Mutating a nanobody against an Acinetobacter DUF4123 domain-containing protein

Target sequence: MINTDHPYFFINSLLDSESAYSLSKYTYLPDSLSDDRIINTISGEDFSIDYVNSILKSLKEDQELAFHSLVKTKSRKIYHIPMIDFSTSRLDREVYYRLKNFIDYKILSDMTFYSTGNSFHAYSSKLLTHKEWLKFMGSLLLVNPSNSSLKIIDNRWIGHRIMSGFSSLRWSNNSGIYKTLPKKTTFNLL

Starting nanobody (VHH) sequence: EVQLVESGGGLVQAGGSLRLSCAASGRTLSKYNMGWFRQAPGKERTFVARILKYAGYTYYADSVKGRFTISRDNAKNTVYLQMNSLKPEDTAIYYCAAFKLLIRDDRYDYWGQGTQVTVSS

Predicted complex (target, then binder):
């Protein structure tokens, strides 16, 4: 069962009842180009905590649940929720400064961050068109320092998400691969 | 539809404190995410603080972090902005706003009329 520090509550606070949202069940395959996701589409009106808990209970042993960036409005326009999949173990001043240098302030100022055990996720409330989403995904690559082997943002996730045409982030902890559910956190700016 | 009325503005010396209130019509506040914005003379309206309908989801502009606190009391149908350590640069008309949706074109569905805050040096 998910609690208020789960990303569902950020998304639920911002749902449009007449828009359509997407989740998927998937098996983690890091080196595969195959994307055999089972996609579930739900209206904002029906996107309840009971729905999320029900779909979590339906996961097979090797599956996880992901929430997708795609939002389809009542007028059939397509937008993306900005998302970040980090690869760093720290949300510190250096990471914040790099995000600030490369990410549009309107996107960054609305971001909420979640610990995944080994790293982090983030979501912003500023919807992007597909073209803006591609630019945003490109800007995430620039957050990684050009002269260091350390990566702040997971560039493999960026590659997979651009190729598939949507961002997605894990909402479950079912398959035994991960330490925890995503859990709301903040930067350590000390 | 919701109507928003700000109050609590006024004249204050630098280093002082003020608490702004935003009363919402009816019993509607719990359905909305809320924000505070400000507009100095001759400048565009800028974000100050935001609180989502769930507790613990608060966001601040860098210029006010550590000095301002946004809170909500759904029972009183009111949102607050506690402003401490005020600076002359905080002088502006402060607006309360409400929104429900992730919408691209206008993220804020309803706006109050504003309340003036003046910080003298």
């Amino acid at each position: 069962m998910i609690n208020t520090d789960h990303p569902y509550f950020f998304i639920n606070s911002l749902l449009d009842s007449e828009s359509a949202y997407s989740l998927s069940k998937y098996t983690y395959l890091p080196d595969s180009l195959s994307d055999d996701r089972i996609i579930n589409t739900i209206s904002g009106e029906d996107f309840s905590i009971d729905y999320v808990n029900s779909i979590l209970k339906s996961l097979k042993e090797d599956q996880e649940l992901a929430f997708h960036s795609l939002v389809k409005t009542k007028s059939r326009k397509i937008y993306h929720i900005p998302m970040i999949d980090f690869s760093t173990s720290r949300l510190d001043r250096e990471v914040y400064y790099r995000l600030k240098n490369f990410i549009d302030y309107k996107i960054l100022s609305d971001m909420t961050f979640y610990s995944t055990g080994n790293s982090f996720h983030a979501y912003s409330s500023k919807l992007l068109t597909h073209k803006e989403w591609l630019k945003f995904m490109g800007s995430l690559l620039l957050v990684n320092p050009s002269n260091s082997s350390l990566k702040i943002i997971d560039n493999r996730w960026i590659g997979h998400r651009i190729m598939s045409g949507f961002s997605s982030l894990r909402w479950s902890n079912n398959s035994g691969i991960y330490k925890t559910l995503p859990k709301k956190t903040t930067f350590n700016l000390l | 539809e919701v109507q928003l009325v700000e109050s609590g503005g006024g004249l204050v010396q630098a280093g002082g404190s003020l608490r702004l209130s935003c009363a919402a019509s009816g019993r509607t506040l719990s359905k909305y995410n809320m924000g505070w914005f400000r507009q100095a003379p001759g400048k565009e309206r800028t974000f100050v603080a935001r609180i989502l309908k769930y507790a613990g989801y608060t966001y601040y502009a860098d210029s006010v972090k550590g000095r301002f606190t946004i809170s909500r009391d759904n029972a009183k149908n009111t949102v607050y902005l506690q402003m401490n350590s005020l600076k002359p640069e905080d002088t502006a008309i402060y607006y309360c706003a409400a929104f429900k949706l992730l919408i691209r074109d206008d993220r804020y569905d309803y706006w109050g009329q504003g309340t003036q805050v003046t910080v003298s040096s």

The site on this Acinetobacter DUF4123 protein included a helical stretch from F9 to L14, the region from D104 to Y114, a loop from S125 to L128, and nearby Y79, E132 and K184. Residues are numbered sequentially along each chain, without an antibody scheme. All structures and outcomes came from computed models and their interface scores, not from experiments.

The first variant was N33T/L52P. Binder N33 in CDR1 had hydrogen-bonded to the backbone of target S13, and L52 in CDR2 had rested against F10 and S13. The variant was inferior by the score and could not be placed reliably on the target. Proline may have distorted CDR2, but the two mutations were not separated.

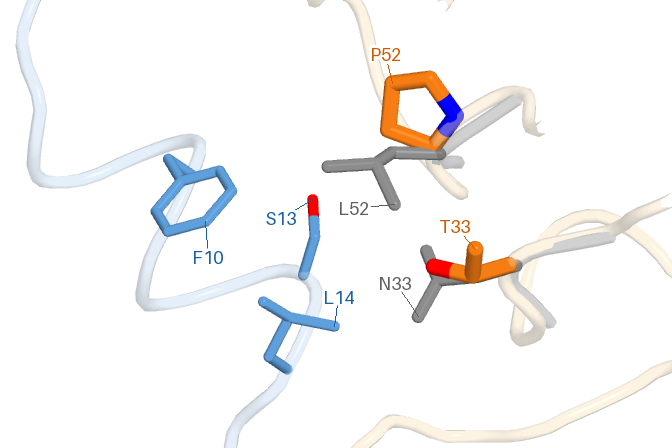
N33T/L52P laid onto the earlier pose near target F10, S13 and L14, with old side chains gray, new ones orange and target residues blue. Each close-up shows one of several predicted models, with close polar atoms joined by dashes; the text counts only contacts that most of the models share.

L52G/Y57R/R104S also began from the starting design. Besides L52, it replaced Y57, which lay against target F9, F10, T112 and K184, and CDR3 residue R104, which touched Y79 and formed a salt bridge with E132. Predicted affinity fell sharply, and no dependable pose emerged. Losing both a leucine and an aromatic ring beside F10 was a plausible cause.

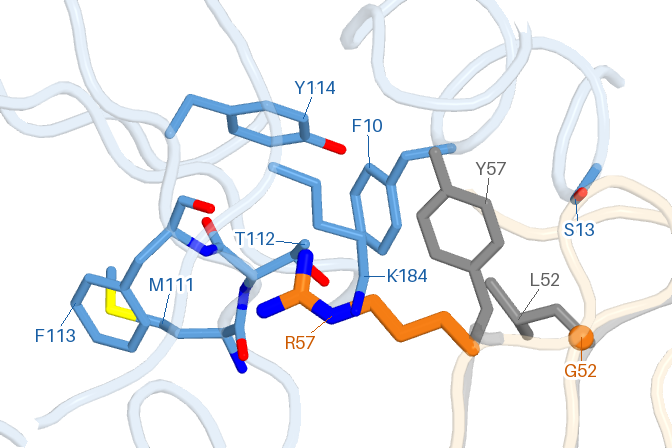
L52G and Y57R laid onto the earlier pose near target F10, S13, T112 and K184.

R50F/K53R changed two CDR2 residues: R50, salt-bridged to target D110, and K53, which touched S13. This variant was far inferior by the score, with an uncertain binding position. Phenylalanine cannot pair with a carboxylate as arginine does, though K53R may also have contributed.

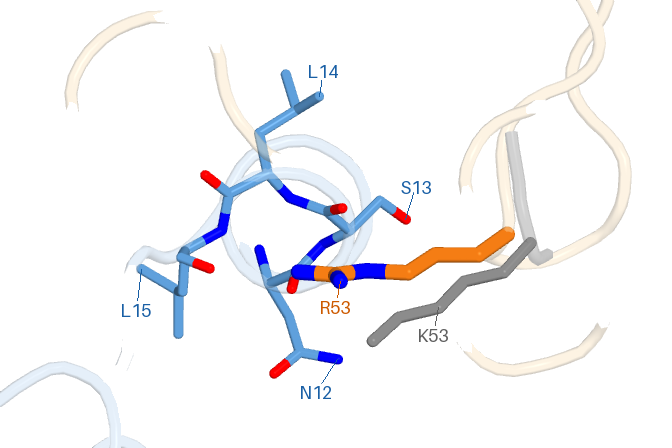
K53R laid onto the earlier pose beside target N12 to L15.

Y57F removed the hydroxyl through which binder Y57 hydrogen-bonded to the backbone of target T4. The modelled interface improved, and this became the best design so far. The ring still met F9, F10, T112 and K184, suggesting that this largely nonpolar patch suited the ring and gained little from the hydroxyl.

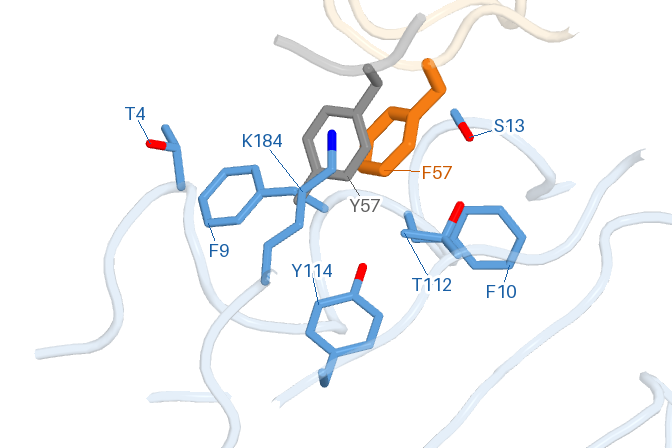
Y57F among target T4, F9, F10, T112 and K184.

R104M, added next, replaced the binder arginine paired with target E132. Predicted affinity increased, and the mutation was kept. Methionine lay against target D104, K106, I107, L128 and E132. Its flexible, uncharged chain probably fitted against the isoleucine and leucine well enough to outweigh an exposed salt bridge.

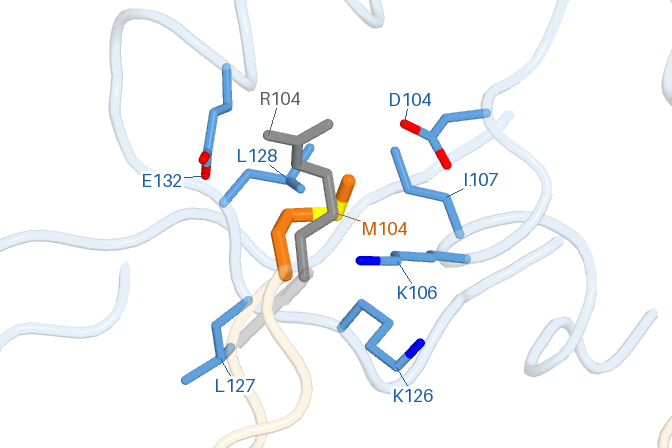
R104M beside target K106, I107, L128 and E132.

Y59I replaced a CDR2 tyrosine that covered target S109, D110 and M111 and hydrogen-bonded to T112. The modelled interface deteriorated. Isoleucine reached only D110, and binder R50 and Y54 lost contacts too. Here both the reach of the ring and its hydroxyl may have been useful.

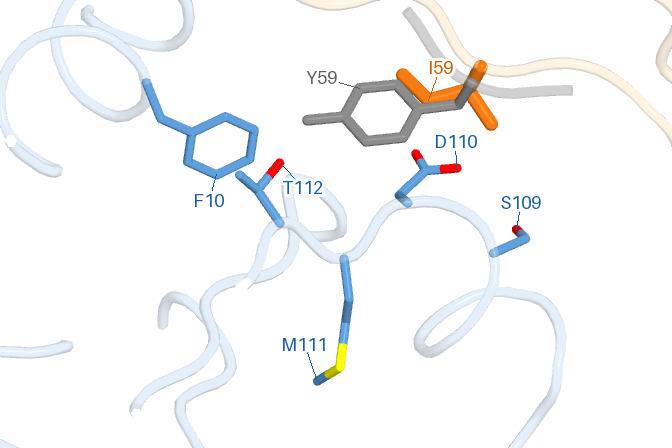
Y59I beside target S109 to T112.

L102I altered a CDR3 leucine that touched target K126 and made a backbone-to-backbone hydrogen bond with L127. It was inferior to the best design so far by the score. Isoleucine kept both contacts and added S125, so the local fit did not explain the result. Elsewhere, binder R107 approached the like-charged target K77, and binder Y54 lost a backbone hydrogen bond to S13.

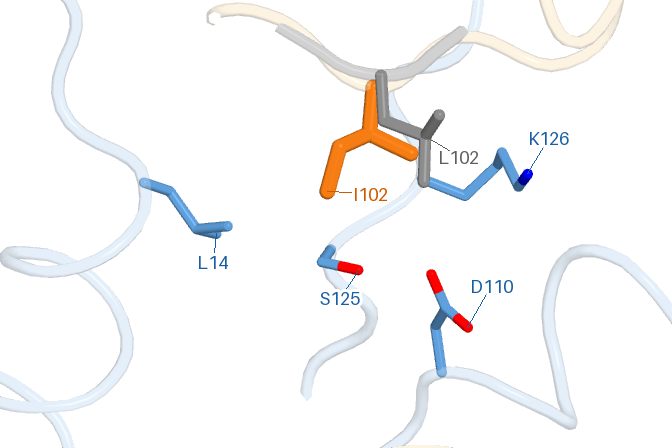
L102I near target S125 and K126.

R50F was then tried singly, removing an arginine that paired with target D110 while sitting near the positive K126. Predicted affinity decreased greatly, and the model found no trustworthy pose. The salt bridge apparently mattered more than any repulsion from K126, and this mutation could account for the earlier R50F/K53R result.

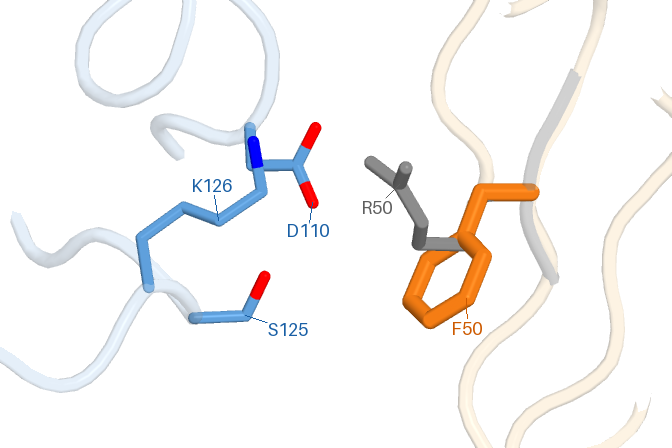
R50F laid onto the earlier pose near target D110, S125 and K126.

L102I/M104S changed the binder leucine beside target K126 and the methionine against I107 and L128. The modelled interface deteriorated. I102 kept the backbone bond to L127, while S104 only grazed K126 and L127. Serine seemed too short for the methionine's patch, although L102I had also been unfavorable alone.

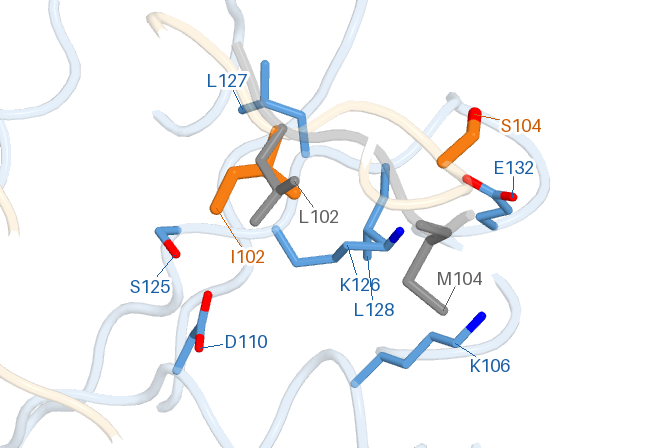
L102I/M104S near target K106, S125 to L128 and E132.

I103V shortened a CDR3 residue resting on target Y79. The score was essentially unchanged, and the mutation was not adopted. Valine still reached Y79, so the extra carbon appeared to add little.

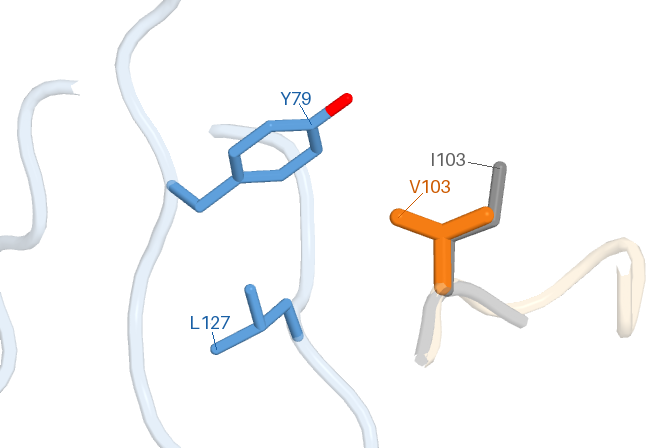
I103V near target Y79 and L127.

L101S replaced a CDR3 leucine in contact with target D16 and L127. Predicted affinity decreased. Serine kept only D16, and binder L102 shifted toward L14 and S125, losing its backbone bond to L127. The leucine at 101 probably helped hold CDR3 in register along the target loop.

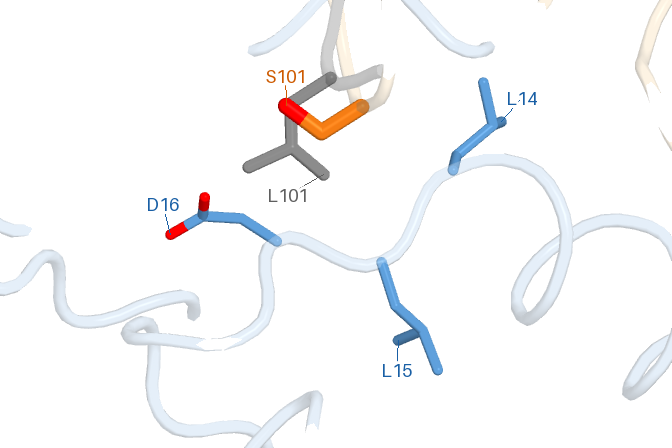
L101S near target L14, L15 and D16, with the old binder laid onto the new pose.

F57Y restored the hydroxyl on the binder ring lying against target F9, F10, T112 and K184. The variant was inferior by the score. Tyrosine kept those contacts and hydrogen-bonded to the backbone of F10, but that bond may not have repaid the cost of taking a polar group out of water.

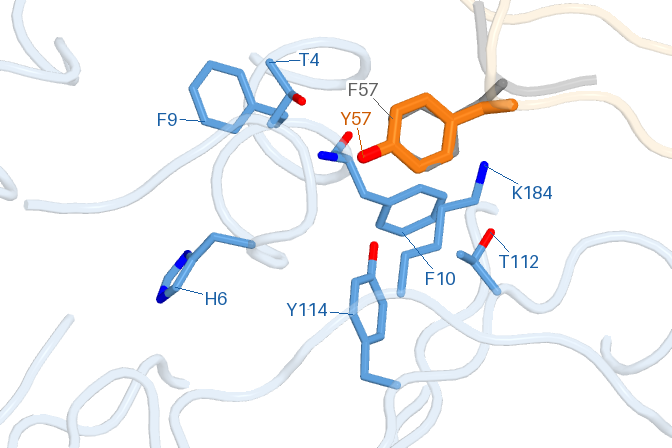
F57Y among target F9, F10, T112 and K184.

N33P/L102I combined a change at binder N33, by now only brushing target S13 and L14, with one at the leucine beside K126. The modelled interface improved, and both mutations were carried forward. P33 hardly met S13, and I102 touched S125 and K126 while keeping the bond to L127. Binder K53 gained a backbone bond to S13 and contact with L14, and F57 reached S13. Since L102I alone had been inferior, the gain seemed to depend on proline, which perhaps stiffened CDR1 and repositioned CDR2.

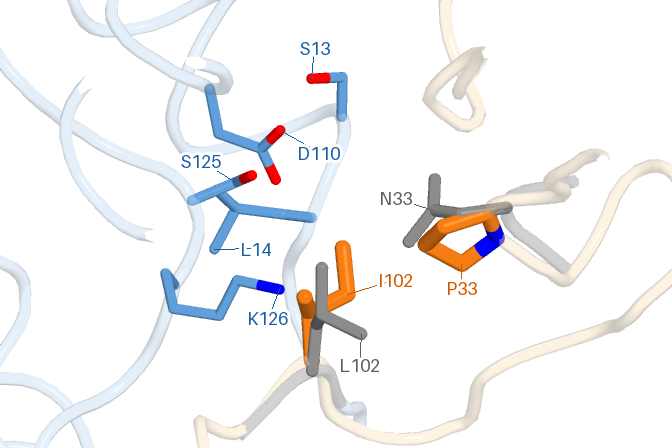
N33P/L102I near target S13, L14, S125 and K126.

K53N/F57Y/I103S changed the binder lysine that touched target S13 and L14 and hydrogen-bonded to the L15 backbone, along with the ring over F9 and F10 and the isoleucine on Y79. Predicted affinity decreased. N53 contacted only S13, Y57 again bonded to the F10 backbone, and S103 left Y79. Any of these could have contributed, and F57Y had already been unfavorable by itself.

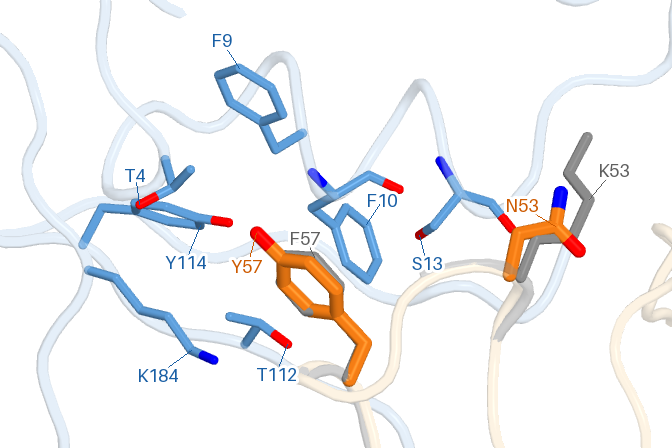
K53N and F57Y near target F9, F10, S13, T112 and K184.

I102L/M104V replaced binder I102, beside target S125 and K126, and M104, which spanned K106, I107, K126, L128 and E132. This pair was inferior by the score. L102 retained S125 and the bond to L127, but V104 touched only K106. Binder D106 also switched its salt bridge from target K106 to K126. Valine was nonpolar but probably too short, though its effect was not isolated.

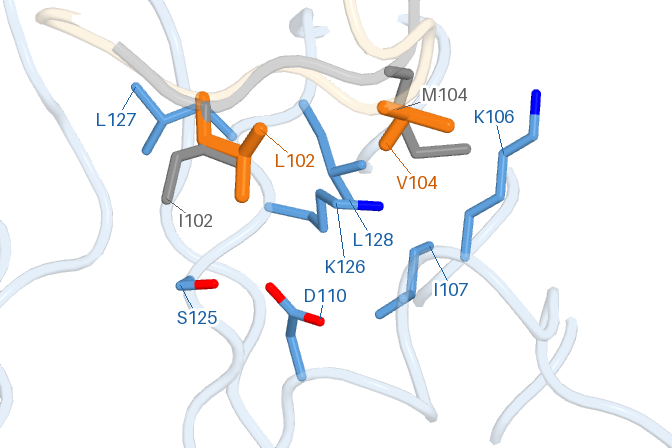
I102L/M104V near target K106, I107 and S125 to L128.

T28S/F99V/I103L changed binder T28 in CDR1 and F99 in CDR3, neither in steady contact with the target, and I103, which rested on Y79. Predicted affinity increased, and all three were kept. S28 and V99 had no lasting contacts either, and L103 stayed on Y79. Binder D62 gained a hydrogen bond to target Y105, and binder D106 traded target K106 for K126, while some other contacts were lost. The contacts gave no clear explanation, and no single mutation could be credited.

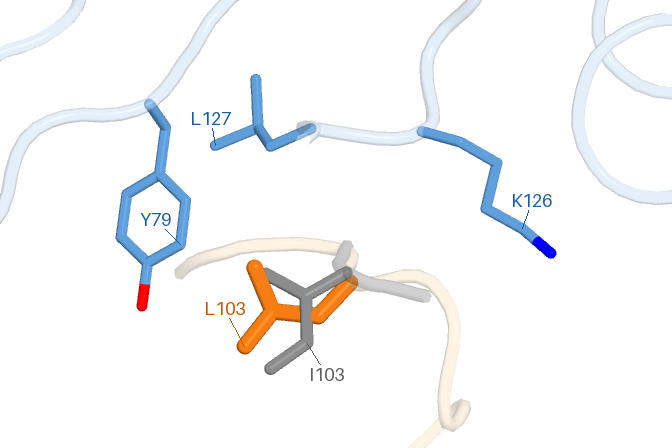
I103L near target Y79, K126 and L127.

Y54N/F57Y/M104A altered the CDR2 tyrosine against target N12 and S13, the ring over F9 and F10, and the methionine against I107 and L128. The modelled interface deteriorated. N54 scarcely reached S13, Y57 bonded to the F10 backbone, and A104 made only a backbone bond with L127. Lost side-chain contact and the returning hydroxyl probably shared the cost.

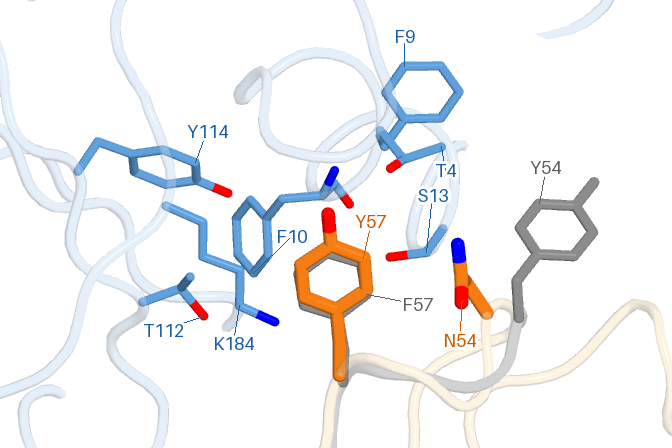
Y54N and F57Y near target F9, F10, S13, T112 and K184.

The best design overall carried T28S/N33P/Y57F/F99V/L102I/I103L/R104M. It was far superior to the start by the score, and its interface was predicted with confidence.

Final nanobody sequence: EVQLVESGGGLVQAGGSLRLSCAASGRSLSKYPMGWFRQAPGKERTFVARILKYAGFTYYADSVKGRFTISRDNAKNTVYLQMNSLKPEDTAIYYCAAVKLILMDDRYDYWGQGTQVTVSS

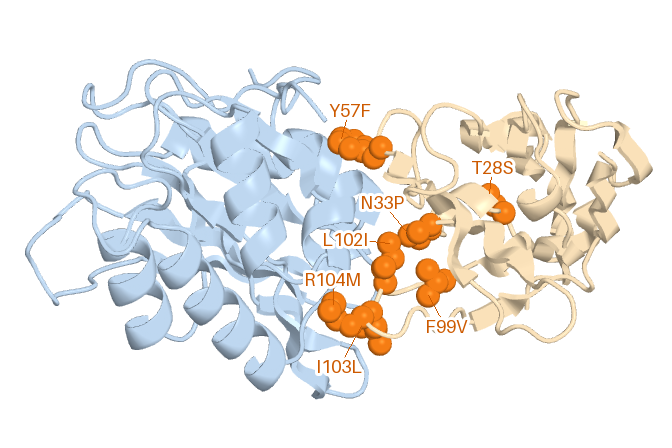
The final complex, with the target pale blue, the binder pale orange and side chains that differ from the start as orange spheres.

Against this target, the predictions favored a CDR2 with arginine at 50 to pair with target D110, phenylalanine at 57 over F9 and F10, and tyrosine at 59 to hydrogen-bond with T112. Binder L52, K53 and Y54 lined the target helix around S13, but were changed only alongside other mutations. In CDR3, the models favored leucine at 101, a backbone bond from 102 to target L127, an aliphatic residue at 103 on Y79, and a long, uncharged methionine at 104 against I107 and L128. Isoleucine at 102 was favored only together with proline at 33. The predictions argued against losing the charge at 50, adding a hydroxyl at 57, or shortening 59, 101 and probably 104.